User: A loop tryptophan stands out in this site on the YdhG-like domain-containing protein. What does a nanobody need to bind there?

Target: MTDKKPFATIDEYISIFPADIQVILEKVRQAIHKAAPEAAETMSYAIPTFDLNGKHVVFFAGWKHHISLYPLPAGDEAFQQAIAHYKRAKGSIQFPLDKPIPYDLVVQIVTLLIKETPEKGS

Starting nanobody: EVQLVESGGGVVQPGRSLRLSCAASGFPYGIHLSHWVRQAPGKGLEWIGNIDDSGDTDYNPSLKSLVTISRDDSTNTLYLQMNSLRAEDTAIYYCARGVPYYGGGYYLMLYWGKGTLVTVSS

Folding the sequences together gives this model.
Amino acid sequence: MTDKKPFATIDEYISIFPADIQVILEKVRQAIHKAAPEAAETMSYAIPTFDLNGKHVVFFAGWKHHISLYPLPAGDEAFQQAIAHYKRAKGSIQFPLDKPIPYDLVVQIVTLLIKETPEKGS
Amino acid sequence: EVQLVESGGGVVQPGRSLRLSCAASGFPYGIHLSHWVRQAPGKGLEWIGNIDDSGDTDYNPSLKSLVTISRDDSTNTLYLQMNSLRAEDTAIYYCARGVPYYGGGYYLMLYWGKGTLVTVSS
């Protein structure tokens, strides 16, 4: 048995985590929906993905000690100051699980990603 | 298309060191645990270790003193440094991408390279 997709849905993905982490991941999922109410959920590269107008807008993943969001938008100087103290990898931002997750910042990030992502018919 | 390509294998004398590379293409950066796995002739797969998107590593305890995993974010390249090589280190070495979750004492491997052969011989 070698060709099974690991996760068909974001629900399946979240279900593999400890219960306290599942709550956090669900709140991240809902923050993304708040910023992108028309985005469709899918799975790409075996991680949670949100699509808008046929394009991947944002991904998130749970890790042992943090949550990651991909990609990281450019934003303006105020946005750059708002994220300055979070660890960033190339093209992503990390939120430690041992500290409160800034869900309003997640909403802001997704809003910027939508603005910075080219759209069909617009 | 996602692709993982190992390189740096070859014939090396016992006691020497060798660094293997794994170039990744077609993946958004930093979305998976990156693993090294090897298979000696006639043996099963042996997990060597991994590195996460923060640079934190985890190793097979039996190999920990002999290997170092690192990455270069600018080139999307994963490395395996092996020191004090022995004949028993002769194997095909694979890089693999896995789900970032560590639950139940196993890792789910999603994508594999084709491997690079290391032969430790006089």

Expert: That tryptophan, target Trp63, meets all three of the binder's CDR loops. Every structure and binding outcome here comes from computation, not measurement. Numbering is sequential along each chain, not by an antibody scheme.

User: The first trial is Y29F, in CDR1, where the binder's Tyr29 rests against target Lys90. What happens?

Expert: It is predicted to be tolerated, and the starting design remains the current lead. Phe29 has no stable partner, while binder Trp112 picks up target Met1. The Lys90 contact seems dispensable.

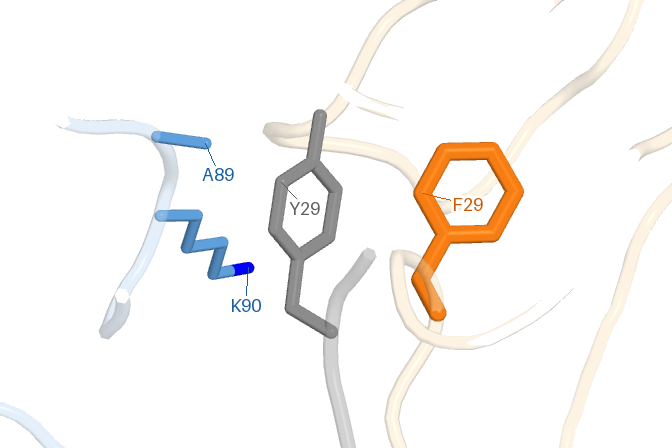
Y29F beside target Ala89 and Lys90, with the old side chain gray, the new one orange and target residues blue. These views use one predicted model apiece and draw its polar contacts as dashes; the text counts only contacts that most of the models share.

User: In CDR3, Leu110 touches target Pro6 and Ala46. What about L110W?

Expert: Predicted binding is about the same, so leucine stays. Tryptophan keeps both partners and adds target Lys5, while binder Val99 loses target Phe7. Extra bulk apparently fits without net benefit.

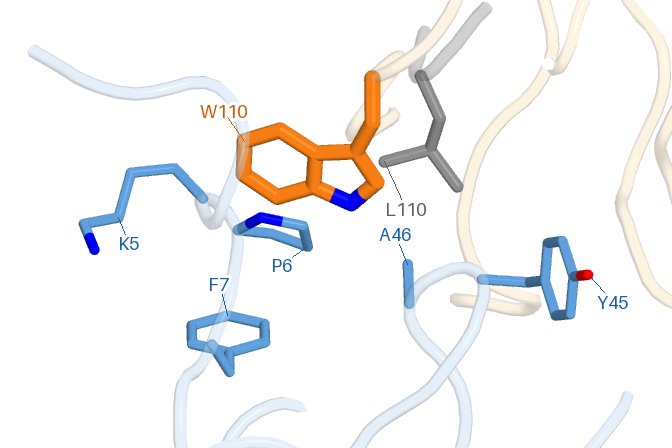
L110W with target Lys5, Pro6, Phe7 and Ala46.

User: And P28V/D53L? Pro28 lies against target Tyr45; Asp53, in CDR2, hydrogen-bonds to target Trp63, His66, Ser68 and Gln94.

Expert: The pair is predicted to weaken binding greatly, and no reliable pose emerges. Leucine's side chain cannot make those hydrogen bonds, a plausible cause, though Val28 may contribute.

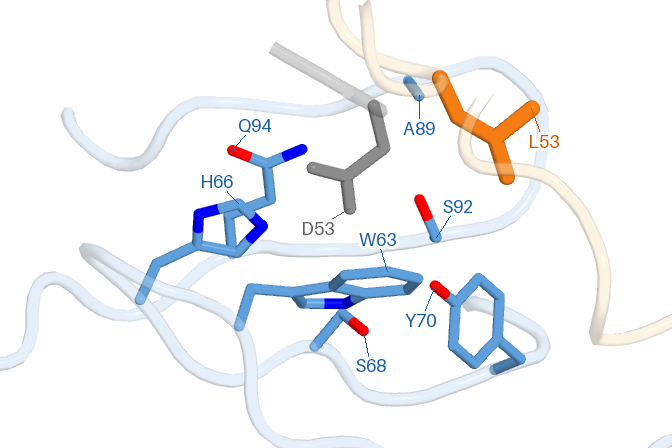
D53L among target Trp63, His66, Ser68 and Gln94.

User: Its neighbour Asp52 leans on target Trp63. How does D52L fare?

Expert: It is far less likely to bind, by the model. With no trustworthy pose, contacts cannot explain why; the loop may need a small polar residue here.

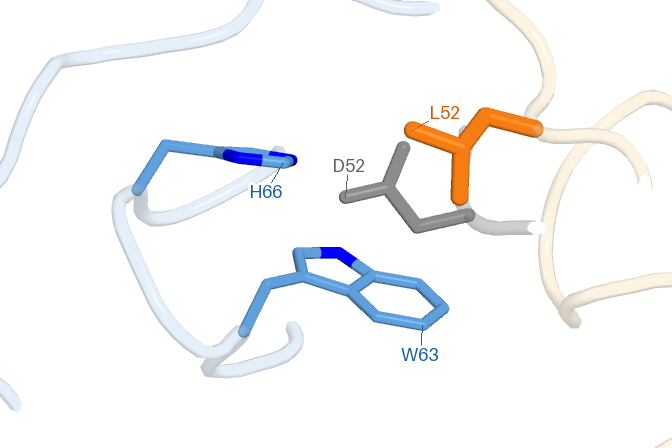
D52L near target Trp63 and His66.

User: What of G30L/L110D? Gly30's backbone hydrogen-bonds to target Tyr70, and Leu110 meets target Pro6 and Ala46.

Expert: This is a poorer predicted binder. Leu30 touches target Lys90 but loses the backbone bond, and Asp110 finds no lasting partner. Either loss could matter.

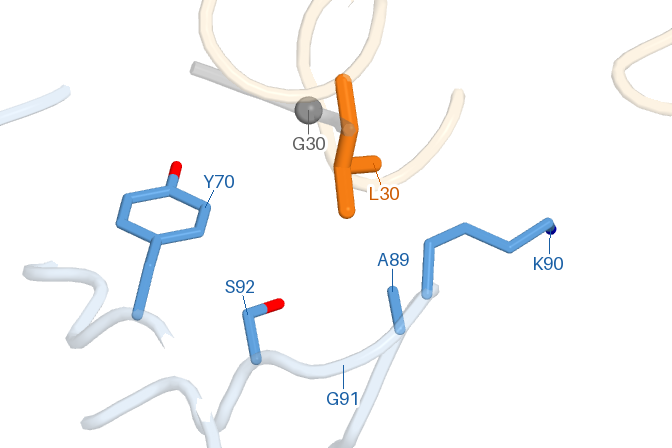
G30L with target Tyr70, Lys90 and Gly91.

User: Gly26 in CDR1 only grazes target Tyr45. What does G26K do?

Expert: Predicted binding hardly moves, and the current lead stands. Lysine also just brushes Tyr45, suggesting a peripheral position.

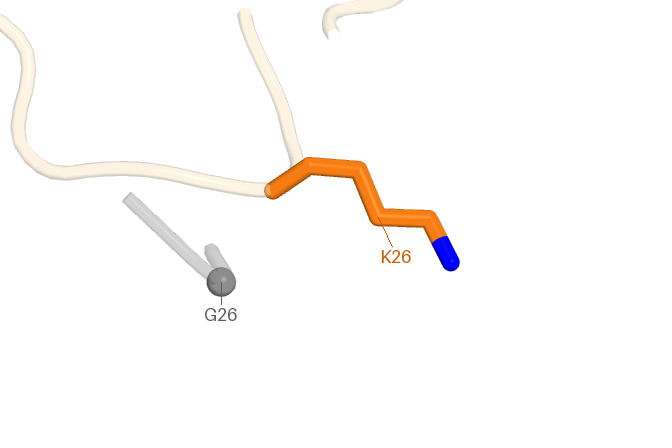
G26K, with no target residue close enough to draw.

User: And L33M, where CDR1's Leu33 sits against target Trp63?

Expert: Methionine is predicted to be tolerated but is not adopted. It keeps that contact, and binder Tyr102 gains target Ile16. Either hydrophobic side chain seems to suit the tryptophan ring.

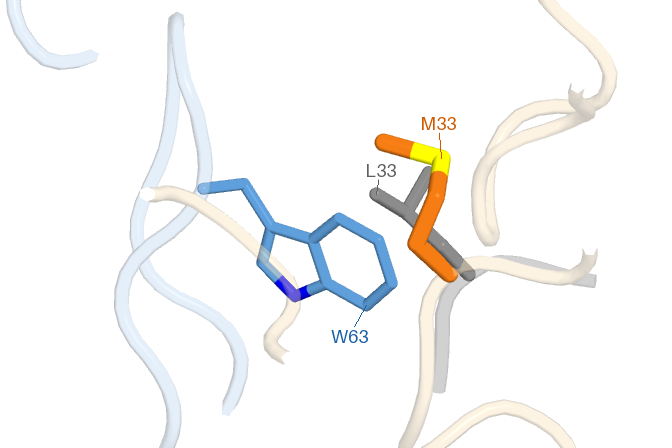
L33M beside target Trp63.

User: D52R/D53S replaces both aspartates next to target Trp63, including the one bonded to target His66, Ser68 and Gln94. The result?

Expert: It is predicted to impair binding severely, leaving no dependable pose. Arginine adds bulk and reverses the charge, while serine may be too short for the hydrogen-bond network. Their effects are not separated.

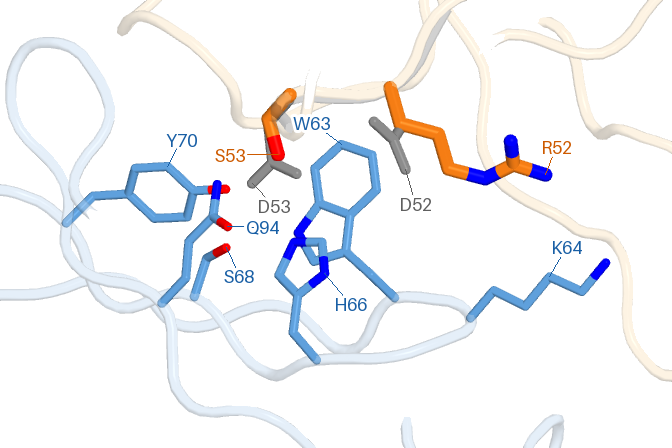
D52R/D53S laid onto the earlier design's pose, near target Trp63, His66, Ser68 and Gln94.

User: Back at Leu110, against target Pro6 and Ala46, what does L110V give?

Expert: An about equally good predicted binder, so leucine remains. Valine holds both contacts, and binder Phe27 gains target Tyr45. Size seems to matter little among the hydrophobic residues tried here.

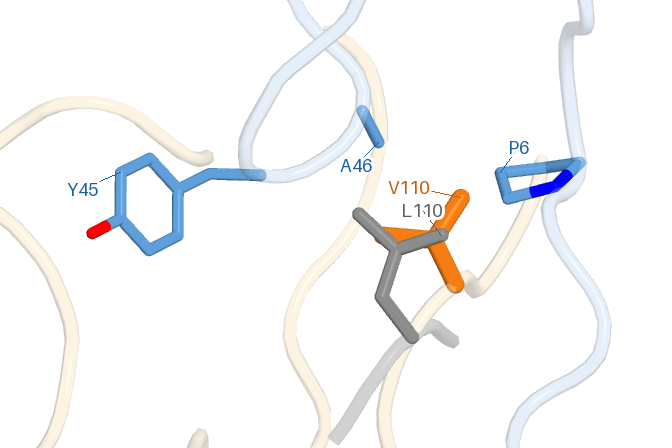
L110V with target Pro6, Tyr45 and Ala46.

User: And L110D alone, at that same patch?

Expert: It is predicted to be highly damaging, and the binder cannot be placed with confidence. Since valine and tryptophan both fit, the likely problem is stripping water from a carboxylate against a nonpolar surface.

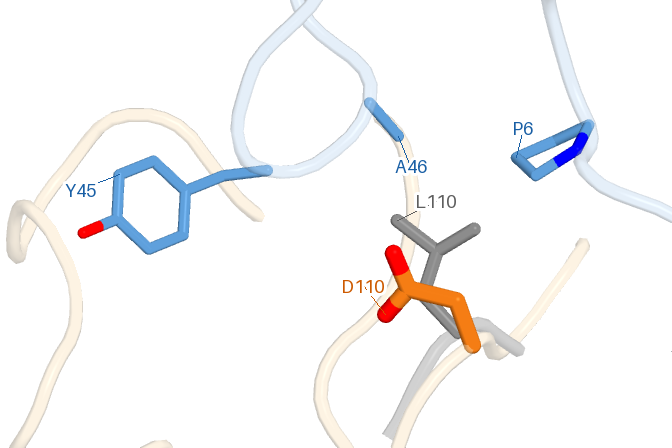
L110D laid onto the earlier design's pose, by target Pro6, Tyr45 and Ala46.

User: Ile31 in CDR1 nestles among target Tyr45, Ile47 and Tyr70. How about I31M?

Expert: It is predicted to strengthen binding and becomes the current lead. Met31 keeps those partners and reaches target Phe59, while binder Tyr29 moves from target Lys90 onto Phe59, Tyr70 and Pro71. A longer, unbranched chain probably fills this aromatic pocket more fully.

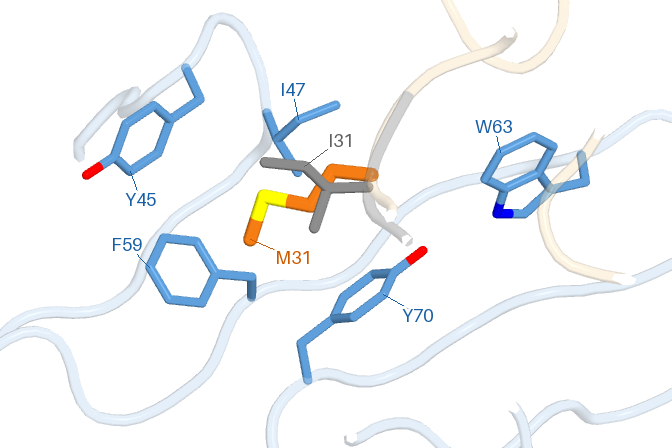
I31M among target Tyr45, Ile47, Phe59 and Tyr70.

User: M31L/D53N alters that pocket residue and the aspartate bonded to target Trp63, His66, Ser68 and Gln94. What follows?

Expert: The variant is less likely to bind than the current lead, by the model. Leu31 loses target Tyr45, Asn53 hydrogen-bonds only to His66 and Gln94, and binder Tyr29 leaves its aromatic partners. Shorter reach, lost charge or both could be responsible.

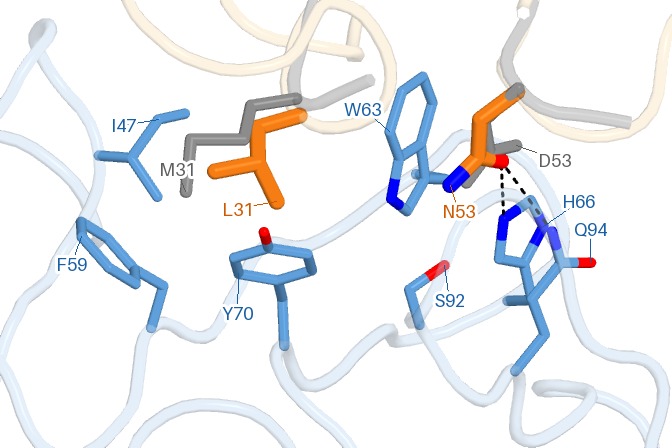
M31L/D53N with target Ile47, Phe59, His66, Tyr70 and Gln94.

User: What about P28W/M31V? Both old residues touch target Tyr45, and Met31 also meets target Ile47, Phe59 and Tyr70.

Expert: Together they are predicted to weaken binding. Val31 retains only Ile47 and Tyr70, while Trp28 takes over target Phe59, Tyr70 and Pro71 from binder Tyr29. The new ring may merely displace another while valine underfills the pocket.

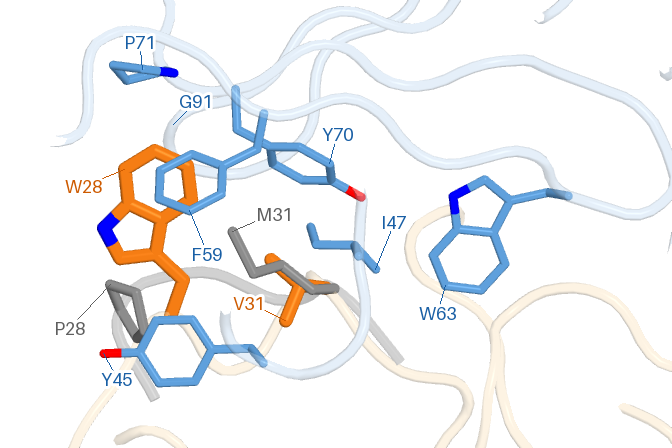
P28W/M31V with target Tyr45, Ile47, Phe59, Tyr70 and Pro71.

User: How does L110D behave in the current lead, where Leu110 touches target Ala46?

Expert: It gives a much poorer predicted binder. Asp110 scarcely reaches Ala46, and binder Val2 and Tyr29 lose aromatic contacts. A new salt bridge from binder Asp58 to target Lys64 apparently cannot offset charge on the nonpolar patch.

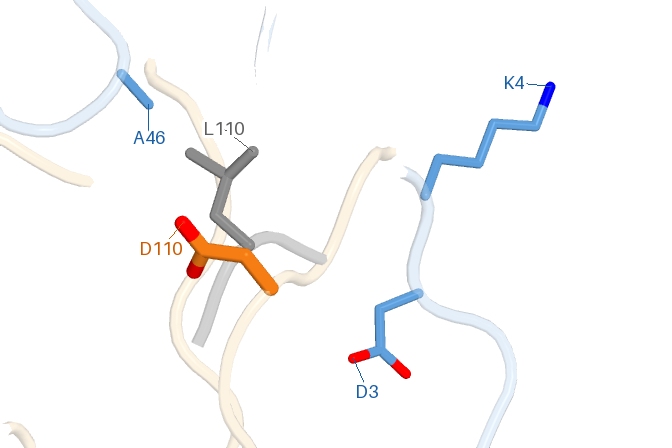
L110D near target Asp3, Lys4 and Ala46.

User: And Y29K/Y102D? Tyr29 lies on target Phe59, Tyr70, Pro71 and Gly91; CDR3's Tyr102 touches target Ile16.

Expert: This pair is predicted to be very damaging. Lys29 makes no persistent contact, while Asp102 forms a backbone-to-backbone hydrogen bond with Ile16. Losing the ring at 29 is a plausible cause, though this trial does not isolate it.

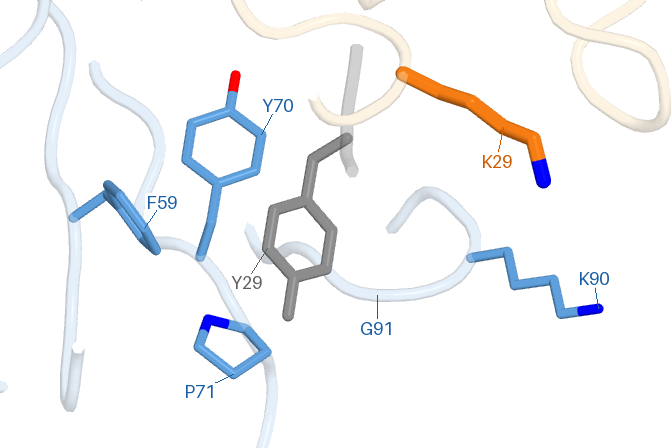
Y29K beside target Phe59, Tyr70, Pro71 and Gly91.

User: Pro100 in CDR3 presses against target Trp63. What does P100G do?

Expert: It is predicted to improve binding and is carried forward. Gly100 only skims target Gly62, Trp63 and Lys64, so the contacts do not explain the gain. Perhaps a freer backbone lets the loop settle more comfortably.

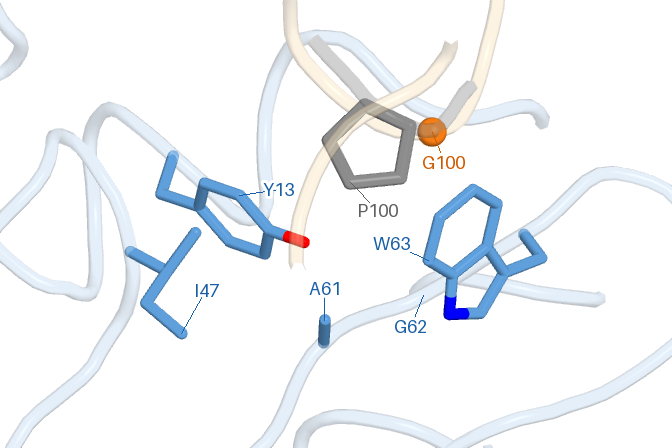
P100G near target Ala61, Gly62 and Trp63.

User: What of S34M/L110D? Ser34 in CDR1 has no regular partner, and Leu110 meets target Ala46.

Expert: The combination is predicted to impair binding. Met34 stays unengaged, Asp110 touches target Pro6, and binder Val2 and Tyr29 again lose aromatic contacts. Given its behaviour alone, aspartate is the likelier cause.

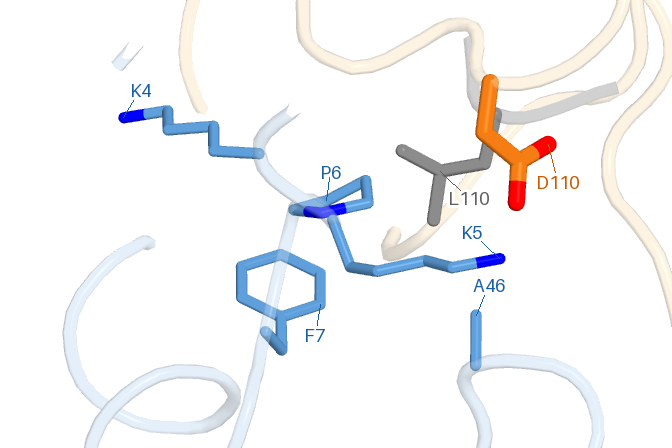
L110D with target Pro6, Phe7 and Ala46.

User: And Y102S/G105N? Neither CDR3 residue consistently touches the target in the current lead.

Expert: The pair is predicted to be advantageous and is kept. Neither new residue makes a stable contact, and binder Leu110 loses target Ala46. The contacts leave the gain unexplained, and neither substitution can be credited alone.

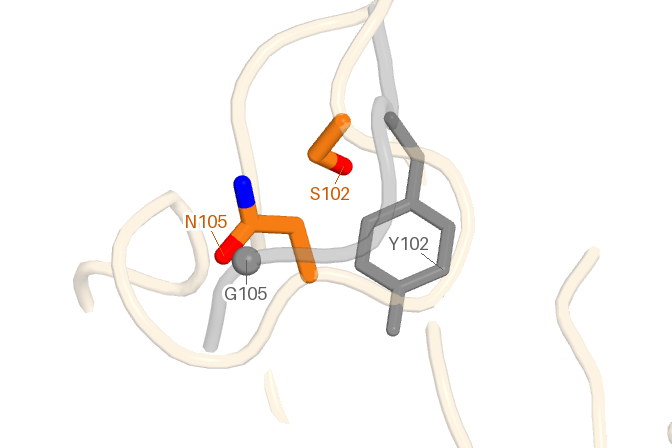
Y102S/G105N, with no target residue near enough to draw.

User: Which design comes out best overall?

Expert: The one carrying I31M/P100G/Y102S/G105N, a far better predicted binder than the start, with a confidently modelled interface.

Its sequence: EVQLVESGGGVVQPGRSLRLSCAASGFPYGMHLSHWVRQAPGKGLEWIGNIDDSGDTDYNPSLKSLVTISRDDSTNTLYLQMNSLRAEDTAIYYCARGVGYSGGNYYLMLYWGKGTLVTVSS

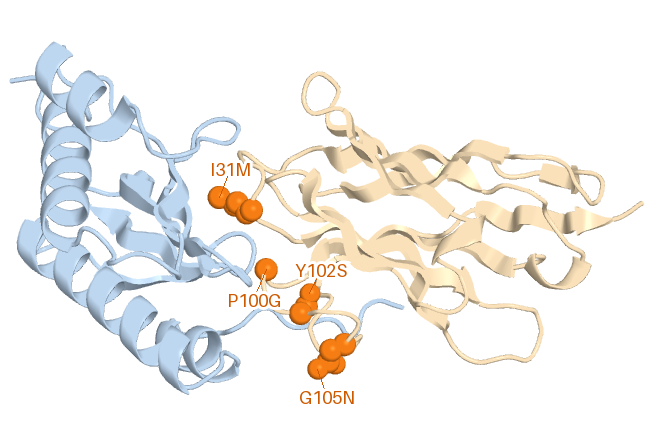
The whole final complex, target pale blue and binder pale orange, with side chains that differ from the start as orange spheres.

User: So what does this target want from a binder?

Expert: In CDR1, the predictions favor a long, flexible hydrophobic residue, Met31, among target Tyr45, Ile47, Phe59 and Tyr70. Beside it, the best design has an aromatic ring at 29 against target Phe59, Tyr70 and Pro71, and Gly30's backbone bonded to that tyrosine.

In CDR2, they favor keeping Asp52 against target Trp63 and Asp53 hydrogen-bonded to target His66, Ser68 and Gln94, although Asp53 is only ever changed alongside another residue.

In CDR3, they favor glycine over proline at 100 and a hydrophobic side chain at 110, while binder Val99, Tyr101 and Leu108 cover the nonpolar surface around target Phe7, Ile16 and Phe17. Binder Ser102 and Asn105 are favored as a pair, for unclear reasons.

They argue against aspartate at 110 and against replacing the CDR2 aspartates. Less certainly, since the evidence comes from paired substitutions, they also disfavor lysine at 29 and leucine at 30.